User: The target is a bacterial L-fucose mutarotase: MLKGISPLISPELLRFLMEMGHGDEIVFGDSNFPAASHAQRLVRADGHSITALLGAILPLFPLDYAVDYTAVLMVFRGDKEPDVWSKYKEILEIWSDGNKQFLTLPKPDFYERAKKAHCIVATSESEGFANMIIRKGVIRL

The starting binder is a nanobody: EVQLVESGGGLVQAGGSLRLSCVASGIDISNHVMAWYRQPPGNERDWVATIYREKTKYADSVKGRFTVSRDNAKNTLYLQMNSLEPEDTATYYCWDWASSIWGQGTLVTVSS

In silico complex, binder last:
Amino acid sequence: MLKGISPLISPELLRFLMEMGHGDEIVFGDSNFPAASHAQRLVRADGHSITALLGAILPLFPLDYAVDYTAVLMVFRGDKEPDVWSKYKEILEIWSDGNKQFLTLPKPDFYERAKKAHCIVATSESEGFANMIIRKGVIRL
Amino acid sequence: EVQLVESGGGLVQAGGSLRLSCVASGIDISNHVMAWYRQPPGNERDWVATIYREKTKYADSVKGRFTVSRDNAKNTLYLQMNSLEPEDTATYYCWDWASSIWGQGTLVTVSS
Repeated sequence: MLKGISPLISPELLRFLMEMGHGDEIVFGDSNFPAASHAQRLVRADGHSITALLGAILPLFPLDYAVDYTAVLMVFRGDKEPDVWSKYKEILEIWSDGNKQFLTLPKPDFYERAKKAHCIVATSESEGFANMIIRKGVIRL
Repeated sequence: EVQLVESGGGLVQAGGSLRLSCVASGIDISNHVMAWYRQPPGNERDWVATIYREKTKYADSVKGRFTVSRDNAKNTLYLQMNSLEPEDTATYYCWDWASSIWGQGTLVTVSS
């Protein structure tokens, strides 16, 4: 463990986060997401939710301000937005610039984008339609 | 074991002020994303404010009236609530994002 680094961030996850360049993407897959078959690089975070991982990662991860969305989510079906999406808006707000929104993609397009991501984190997130992609920006000192 | 314990709630008249406290144990809040939520009677929990180090964000309904802060030496999160309105009546909870842990809540009642 390191001071200032959450114990939720495994050594392998930290390595991938550090390796990512500007515009590289990382995927957080819920418990039903086909992470192992789609990943260029797979990290298992079994026993952890996407919201907990975001809380641990976002303090270290610069979101890309060059795009007009804070995260990419998978299109949901039904009349009500998934409950977890409101938590995503709340946590992403602190690090986003301006009035950015989510980019939503149909399932096939989400899967194709996930295959191009630097890595996929397999989680135990049980909320439906919780999959998320975030894009790394630049650290300006 | 992570624990969050809220206190400071009570009955206050409209226009009044209260300061809520959330004492944390099992984590060092100085490096955690911490938040306040509230649950009005008969309603779902609503986000109020988030803090990480020097960065803060607020729900529109409380902007300019509420201030989130922390005392790292006491491992304590605060919510200063000014110009309270009856619509602020709720049980207030602190939240640690990384551990996904809620406190037990503290009731704030704002009378008109």

Where does it sit?

Model: The site is mostly helical, taking in the target's Thr51, Ala52, Gly55, Ala56 and Pro59, along with Lys87, Glu90, Ile91, Ile94 and Trp95. Loops at residues 3 to 8 and Asp97 border it. Numbering runs sequentially along each chain, with no antibody scheme. All structures and effects here are computed predictions, untested by experiment.

User: With the starting design as the parent sequence, what does Y52W do?

Model: It is predicted to be harmful. The binder's Tyr52, in CDR2, rests against the target's Pro59 and Trp95. With tryptophan there, the binder has no reliable placement, so the larger ring may not fit this arrangement.

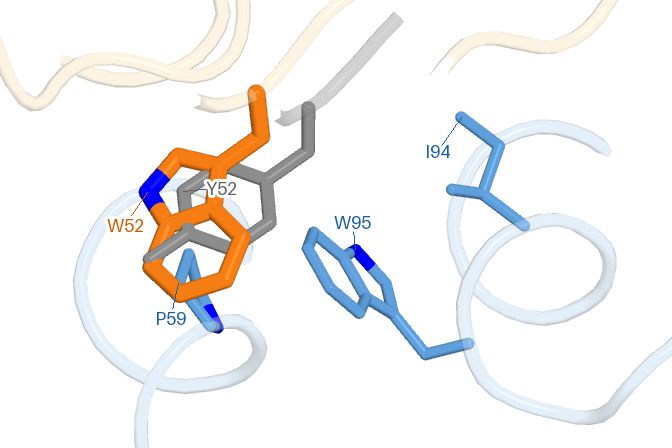
Y52W near the target's Pro59, Ile94 and Trp95, with the old side chain gray, the new one orange and target residues blue. Here and below, any dashes link polar atoms that lie close in one sampled model; the discussion ignores those that don't recur across predictions.

User: What about S100W, in CDR3?

Model: This swap is predicted to be harmful. The binder's Ser100 only grazes the target's Ser49, Thr51 and Ala52. Tryptophan could in principle cover more surface, but the variant's position becomes uncertain, perhaps because this edge has little room for it.

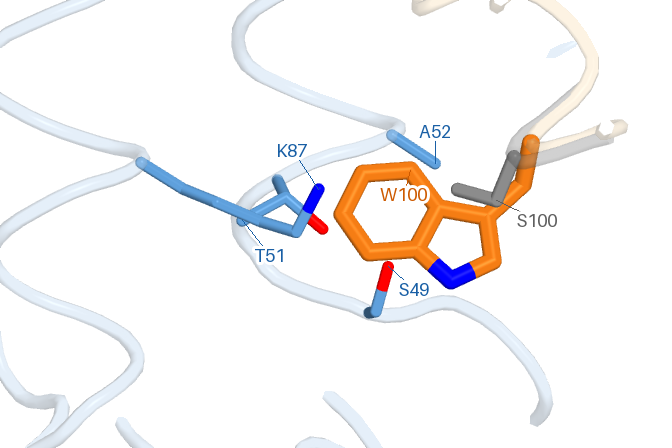
S100W laid onto the earlier design's pose, near target residues Ser49, Thr51, Ala52 and Lys87.

User: And reversing a charge with K55E?

Model: The predicted effect is harmful. Lys55 in the binder's CDR2 lies against the target's Ile94, and the glutamate variant has no dependable pose. Glutamate offers a shorter hydrocarbon stretch for packing, and its charge may suit a helix bearing the target's Glu90 poorly.

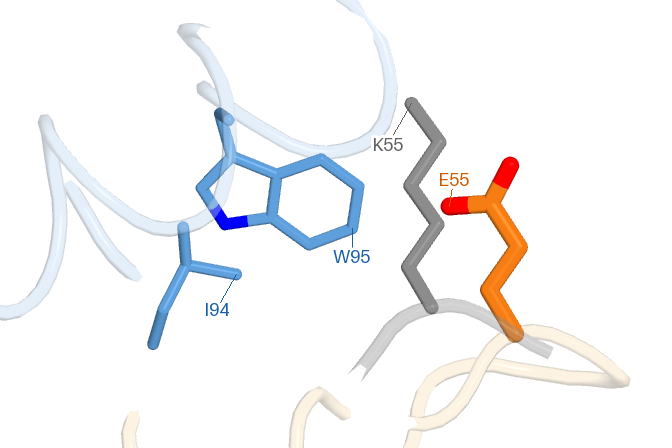
K55E beside the target's Ile94 and Trp95.

User: How does A98D fare?

Model: It is predicted to be very harmful. The binder's Ala98, in CDR3, lightly brushes the target's Leu8, Ala52, Gly55 and Ala56. No convincing complex emerges with aspartate, plausibly because it would shed water against a nonpolar patch with nothing to balance its charge.

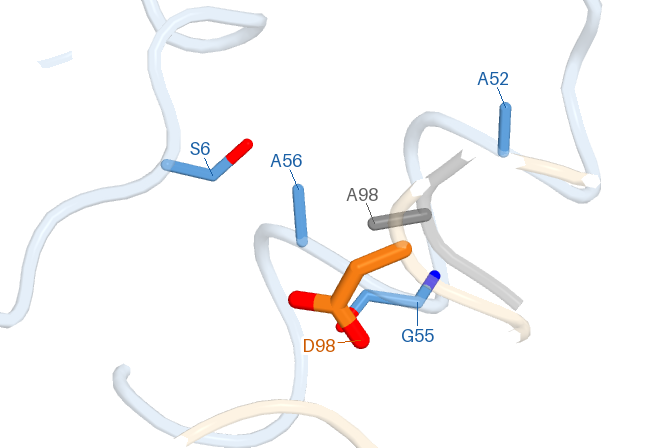
A98D laid onto the earlier design's pose, near target residues Ser6, Ala52, Gly55 and Ala56.

User: What happens with A98L at the same spot?

Model: Leucine is also predicted to be harmful, though less so than aspartate. It matches the nonpolar patch that alanine skims, yet the binder fails to settle. Hydrophobicity alone seems insufficient, and the branched shape may be awkward here.

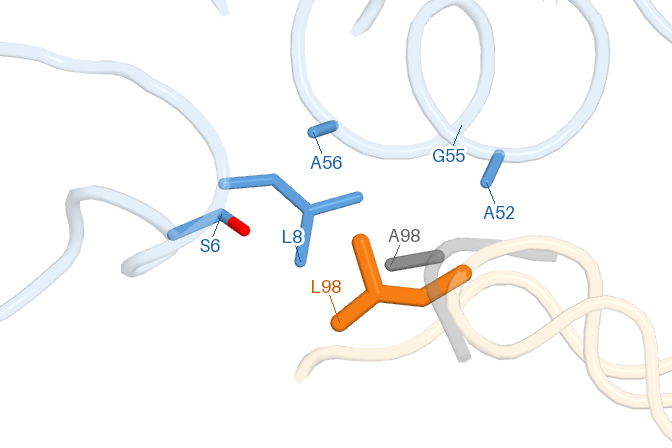
A98L near the target's Leu8, Ala52, Gly55 and Ala56.

User: What does I51R do in CDR2?

Model: The prediction is that it's harmful. The binder's Ile51 hardly meets the target's Ile94, and arginine leaves the docking uncertain. So faint a contact explains little. This position usually points into a nanobody's own core, where a charge could unsettle the loop.

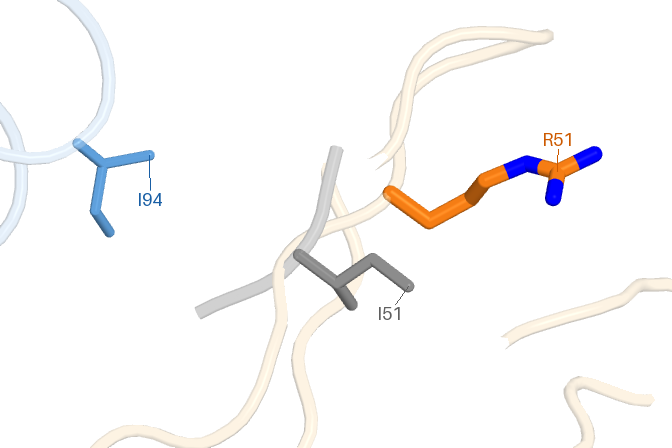
I51R near the target's Ile94.

User: And V33N, in CDR1?

Model: That swap is predicted to be very helpful. The binder's Val33 packs against the target's Pro59 and Trp95, whereas Asn33 hydrogen-bonds to the backbone of the target's Gly55. Glycine has no side chain to shield its backbone, which probably suits a short polar partner.

The pose shifts too. The binder's Asn31 gains a hydrogen bond to the target's Gly4 backbone, its Trp47 moves from the target's Glu90 to Ile94, and its Thr50 meets the target's Trp95, while its Lys55 leaves Ile94. The benefit may come from this whole reseating. The V33N variant becomes the parent sequence.

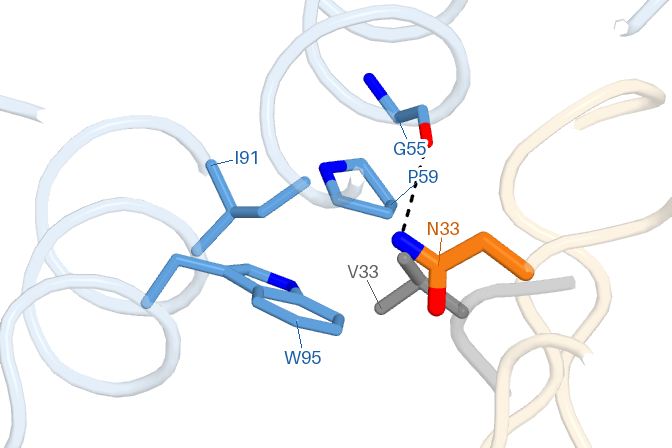
V33N among the target's Gly55, Pro59, Ile91 and Trp95.

User: What does Y52W do on this parent sequence?

Model: Here it is predicted to be harmless, with no real gain either. The binder's Tyr52 now hydrogen-bonds to the target's Gly4 backbone and packs against its Pro59, Leu60 and Trp95. Tryptophan keeps that packing but drops the bond, and the binder's Lys55 loses touch with the target's Trp95. The shifted pose seems to accommodate a ring that the starting one did not. Tyrosine stays.

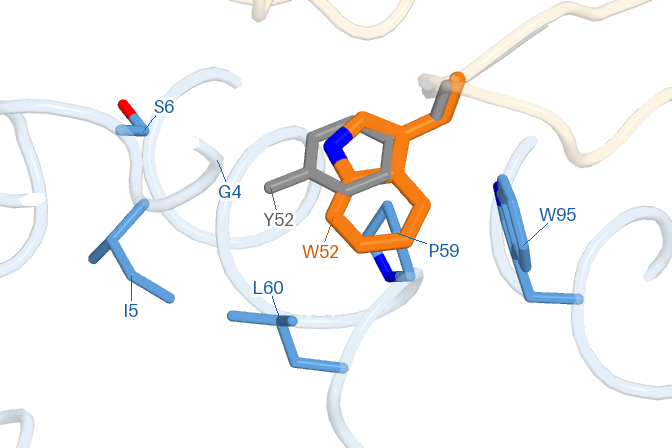
Y52W near the target's Gly4, Pro59, Leu60 and Trp95.

User: What about W95F, at the binder's own Trp95?

Model: It is predicted to be harmful. This CDR3 tryptophan leans on the target's Lys87, while phenylalanine makes no lasting contact with the target. The smaller ring probably cannot reach the lysine as well.

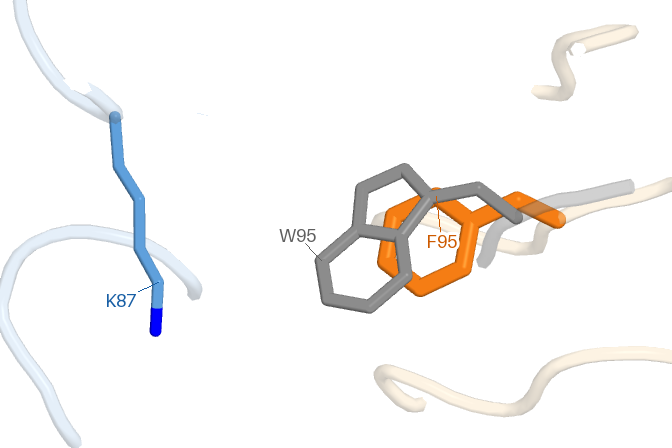
W95F near the target's Lys87.

User: How does Y52R turn out?

Model: Arginine is predicted to be very harmful. The binder's Tyr52 bonds to the target's Gly4 and covers Pro59, Leu60 and Trp95, but this variant finds no credible pose. Since tryptophan manages without the bond, the likelier problem is trading an aromatic ring for a flexible, charged chain on a nonpolar surface.

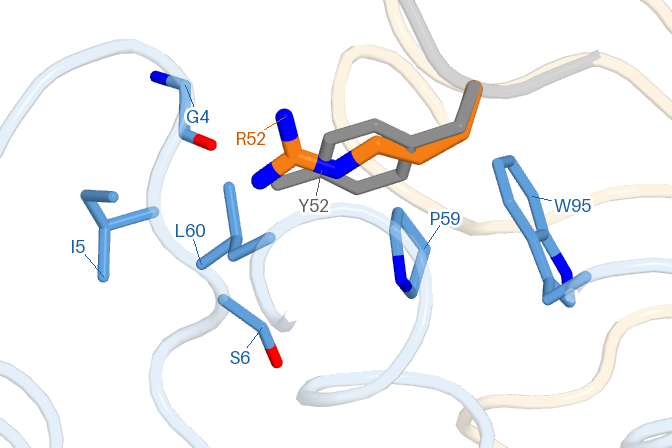
Y52R laid onto the earlier design's pose, near target residues Gly4, Pro59, Leu60 and Trp95.

User: And A98M?

Model: This one is predicted to be helpful. In this parent sequence, the binder's Ala98 just skims the target's Leu8 and Ala52, while methionine packs against Leu8, Gly55 and Ala56. Next door, the binder's Trp97 gives up the target's Gly55 and picks up Glu90.

An unbranched, flexible, nonpolar chain may mold to this patch better than leucine or aspartate. Those swaps predate V33N, however, so the pose could also account for the difference. The parent sequence now carries V33N+A98M.

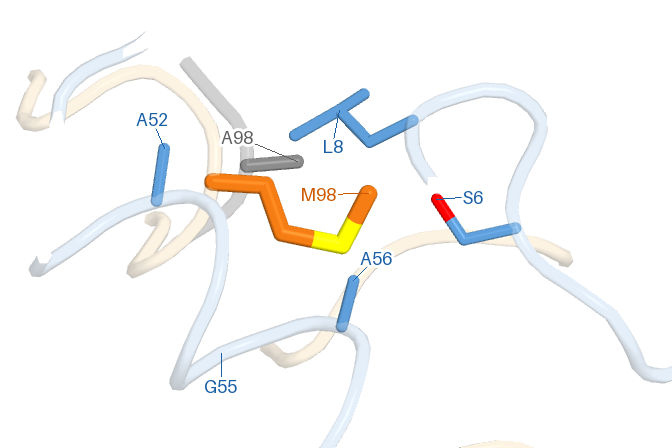
A98M near the target's Leu8, Ala52, Gly55 and Ala56.

User: With Met98 in place, what does Y52R do?

Model: Again it is predicted to be very harmful. The binder's Tyr52 still bonds to the target's Gly4 backbone and sits on Pro59 and Trp95, and arginine once more leaves the complex ill defined. The added CDR3 packing apparently cannot compensate.

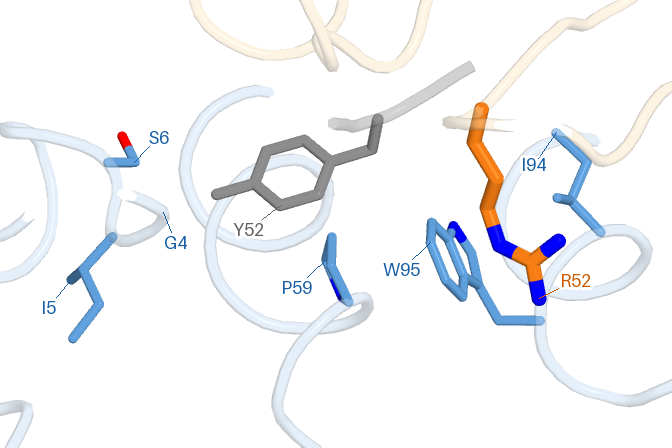
Y52R near the target's Gly4, Pro59 and Trp95.

User: What about W97F, in CDR3?

Model: The predicted effect is severely harmful. The binder's Trp97 spans the target's Thr51, Lys87, Glu90 and Ile91, bridging two helices. With phenylalanine, no trustworthy arrangement remains, which suggests that a single ring covers too little of that span.

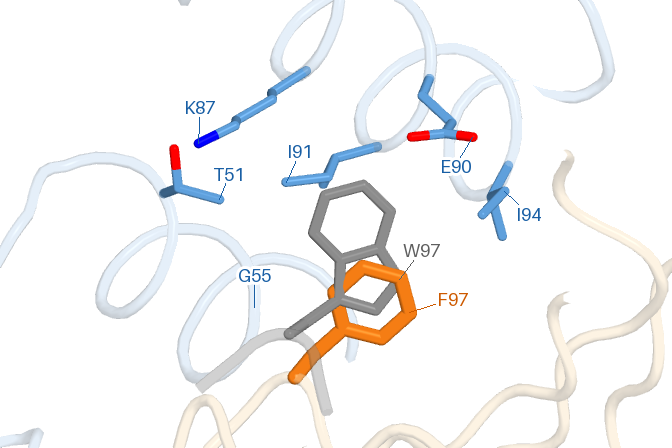
W97F among the target's Thr51, Lys87, Glu90 and Ile91.

User: How does K57L fare in CDR2?

Model: It is predicted to be highly harmful. The binder's Lys57 lies along the target's Ile94 and Trp95 and ends in a salt bridge with the target's Asp97. Leucine is nonpolar but shorter and uncharged, and the variant has no clear placement. Losing the salt bridge is a likely cause, though reach may matter too.

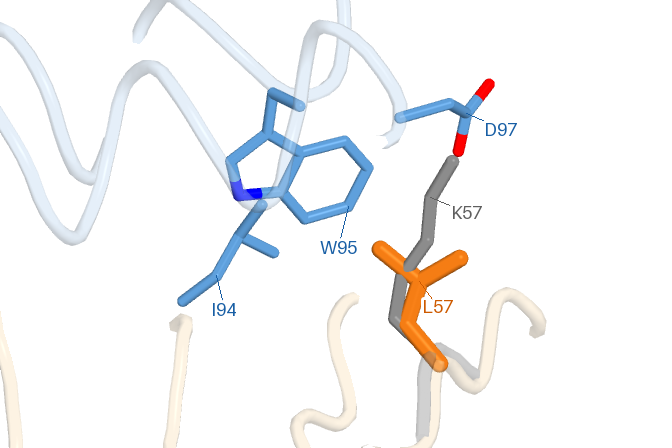
K57L laid onto the earlier design's pose, near target residues Ile94, Trp95 and Asp97.

User: And T50I?

Model: That swap is predicted to be harmful. The binder's Thr50, in CDR2, touches the target's Trp95, and isoleucine keeps that contact while adding the target's Ile94. The contacts don't explain the setback, but they show that extra packing need not improve a design.

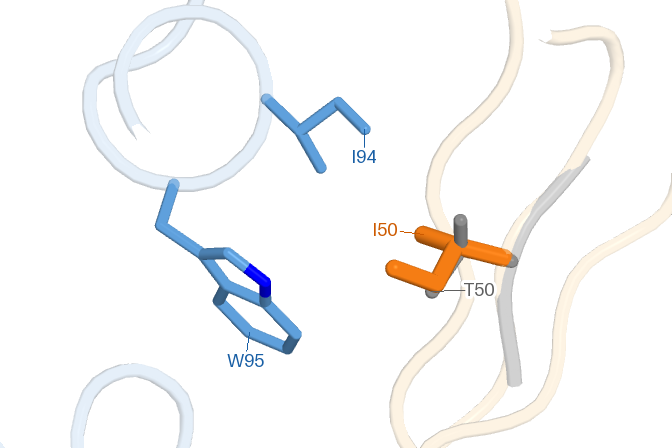
T50I beside the target's Ile94 and Trp95.

User: What does Y52L do?

Model: Leucine is predicted to be very harmful here. It replaces the binder's tyrosine, which bonds to the target's Gly4 and rests on Pro59 and Trp95, and the pose becomes unreliable. With arginine also faring badly and tryptophan tolerated after V33N, the position seems to need a flat aromatic face.

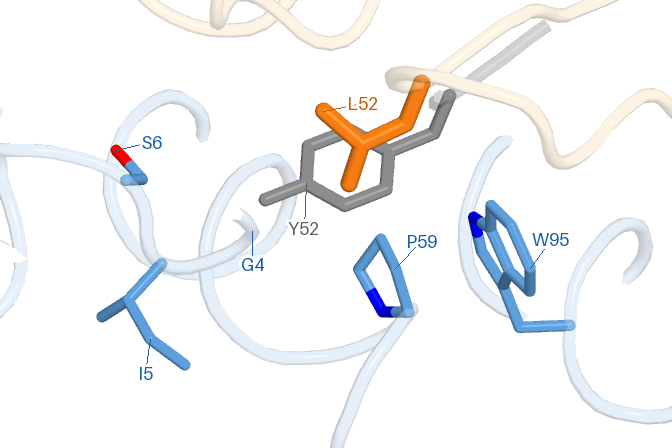
Y52L near the target's Gly4, Pro59 and Trp95.

User: How about W97Y?

Model: Like phenylalanine, tyrosine is predicted to be very harmful. The binder's Trp97 contacts the target's Thr51, Lys87, Glu90 and Ile91, whereas the tyrosine variant never settles convincingly. Adding a hydroxyl to a single ring apparently cannot replace the breadth and shape of tryptophan's fused rings.

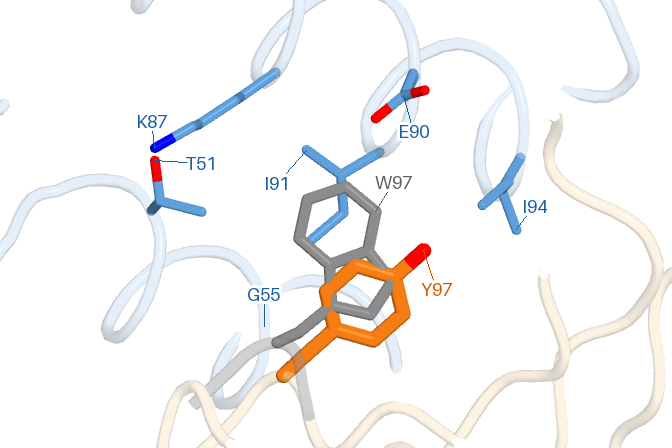
W97Y among the target's Thr51, Lys87, Glu90 and Ile91.

User: What happens with S100D?

Model: It is predicted to be harmful. The binder's Ser100 only brushes the target's Thr51. Aspartate forms a salt bridge with the target's Lys87, but the binder's Trp95 loses its packing on that lysine. An exposed charge pair may be worth less than the contact it displaces, which fits W95F also losing that contact and faring worse.

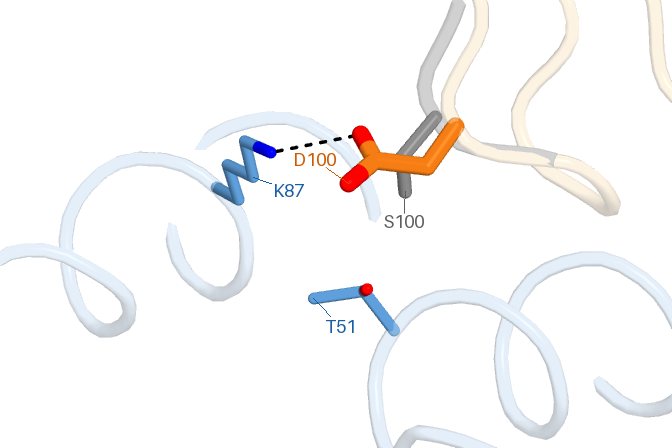
S100D near the target's Thr51 and Lys87.

User: Which design comes out best overall?

Model: The V33N+A98M variant is predicted to be far better than the start, although its modelled interface is only moderately certain.

Its sequence is: EVQLVESGGGLVQAGGSLRLSCVASGIDISNHNMAWYRQPPGNERDWVATIYREKTKYADSVKGRFTVSRDNAKNTLYLQMNSLEPEDTATYYCWDWMSSIWGQGTLVTVSS

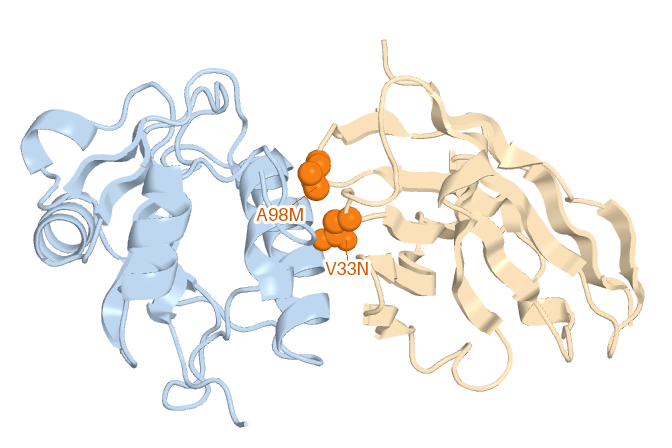
The whole final complex, with the target pale blue, the binder pale orange and the side chains that differ from the start as orange spheres.

User: So what does this target want from a binder?

Model: The predictions favor a short polar side chain, asparagine, at binder position 33 to reach the target's Gly55 backbone, and a flexible nonpolar one, methionine, at 98 against the target's Leu8, Gly55 and Ala56.

They also favor broad aromatic rings: tryptophan at binder position 97 between the helices, tryptophan at 95 on the target's Lys87, and tyrosine at 52 over the target's Pro59 and Trp95, with tryptophan tolerated there only after V33N. The binder's Lys57 supplies both packing and a positive charge for the target's Asp97. In the framework, the binder's Tyr37 bonds to the target's Glu90 and its Trp47 rests on Ile94, though no variant probes either.

The predictions argue against smaller rings at binder positions 95 and 97, arginine or leucine at 52, and leucine at 57. On the starting design they also disfavor glutamate at 55, arginine at 51, and aspartate or leucine at 98. Thr50 and Ser100 appear best left small and uncharged, since the bulk or charge added there makes the predicted design worse even when it brings a new contact.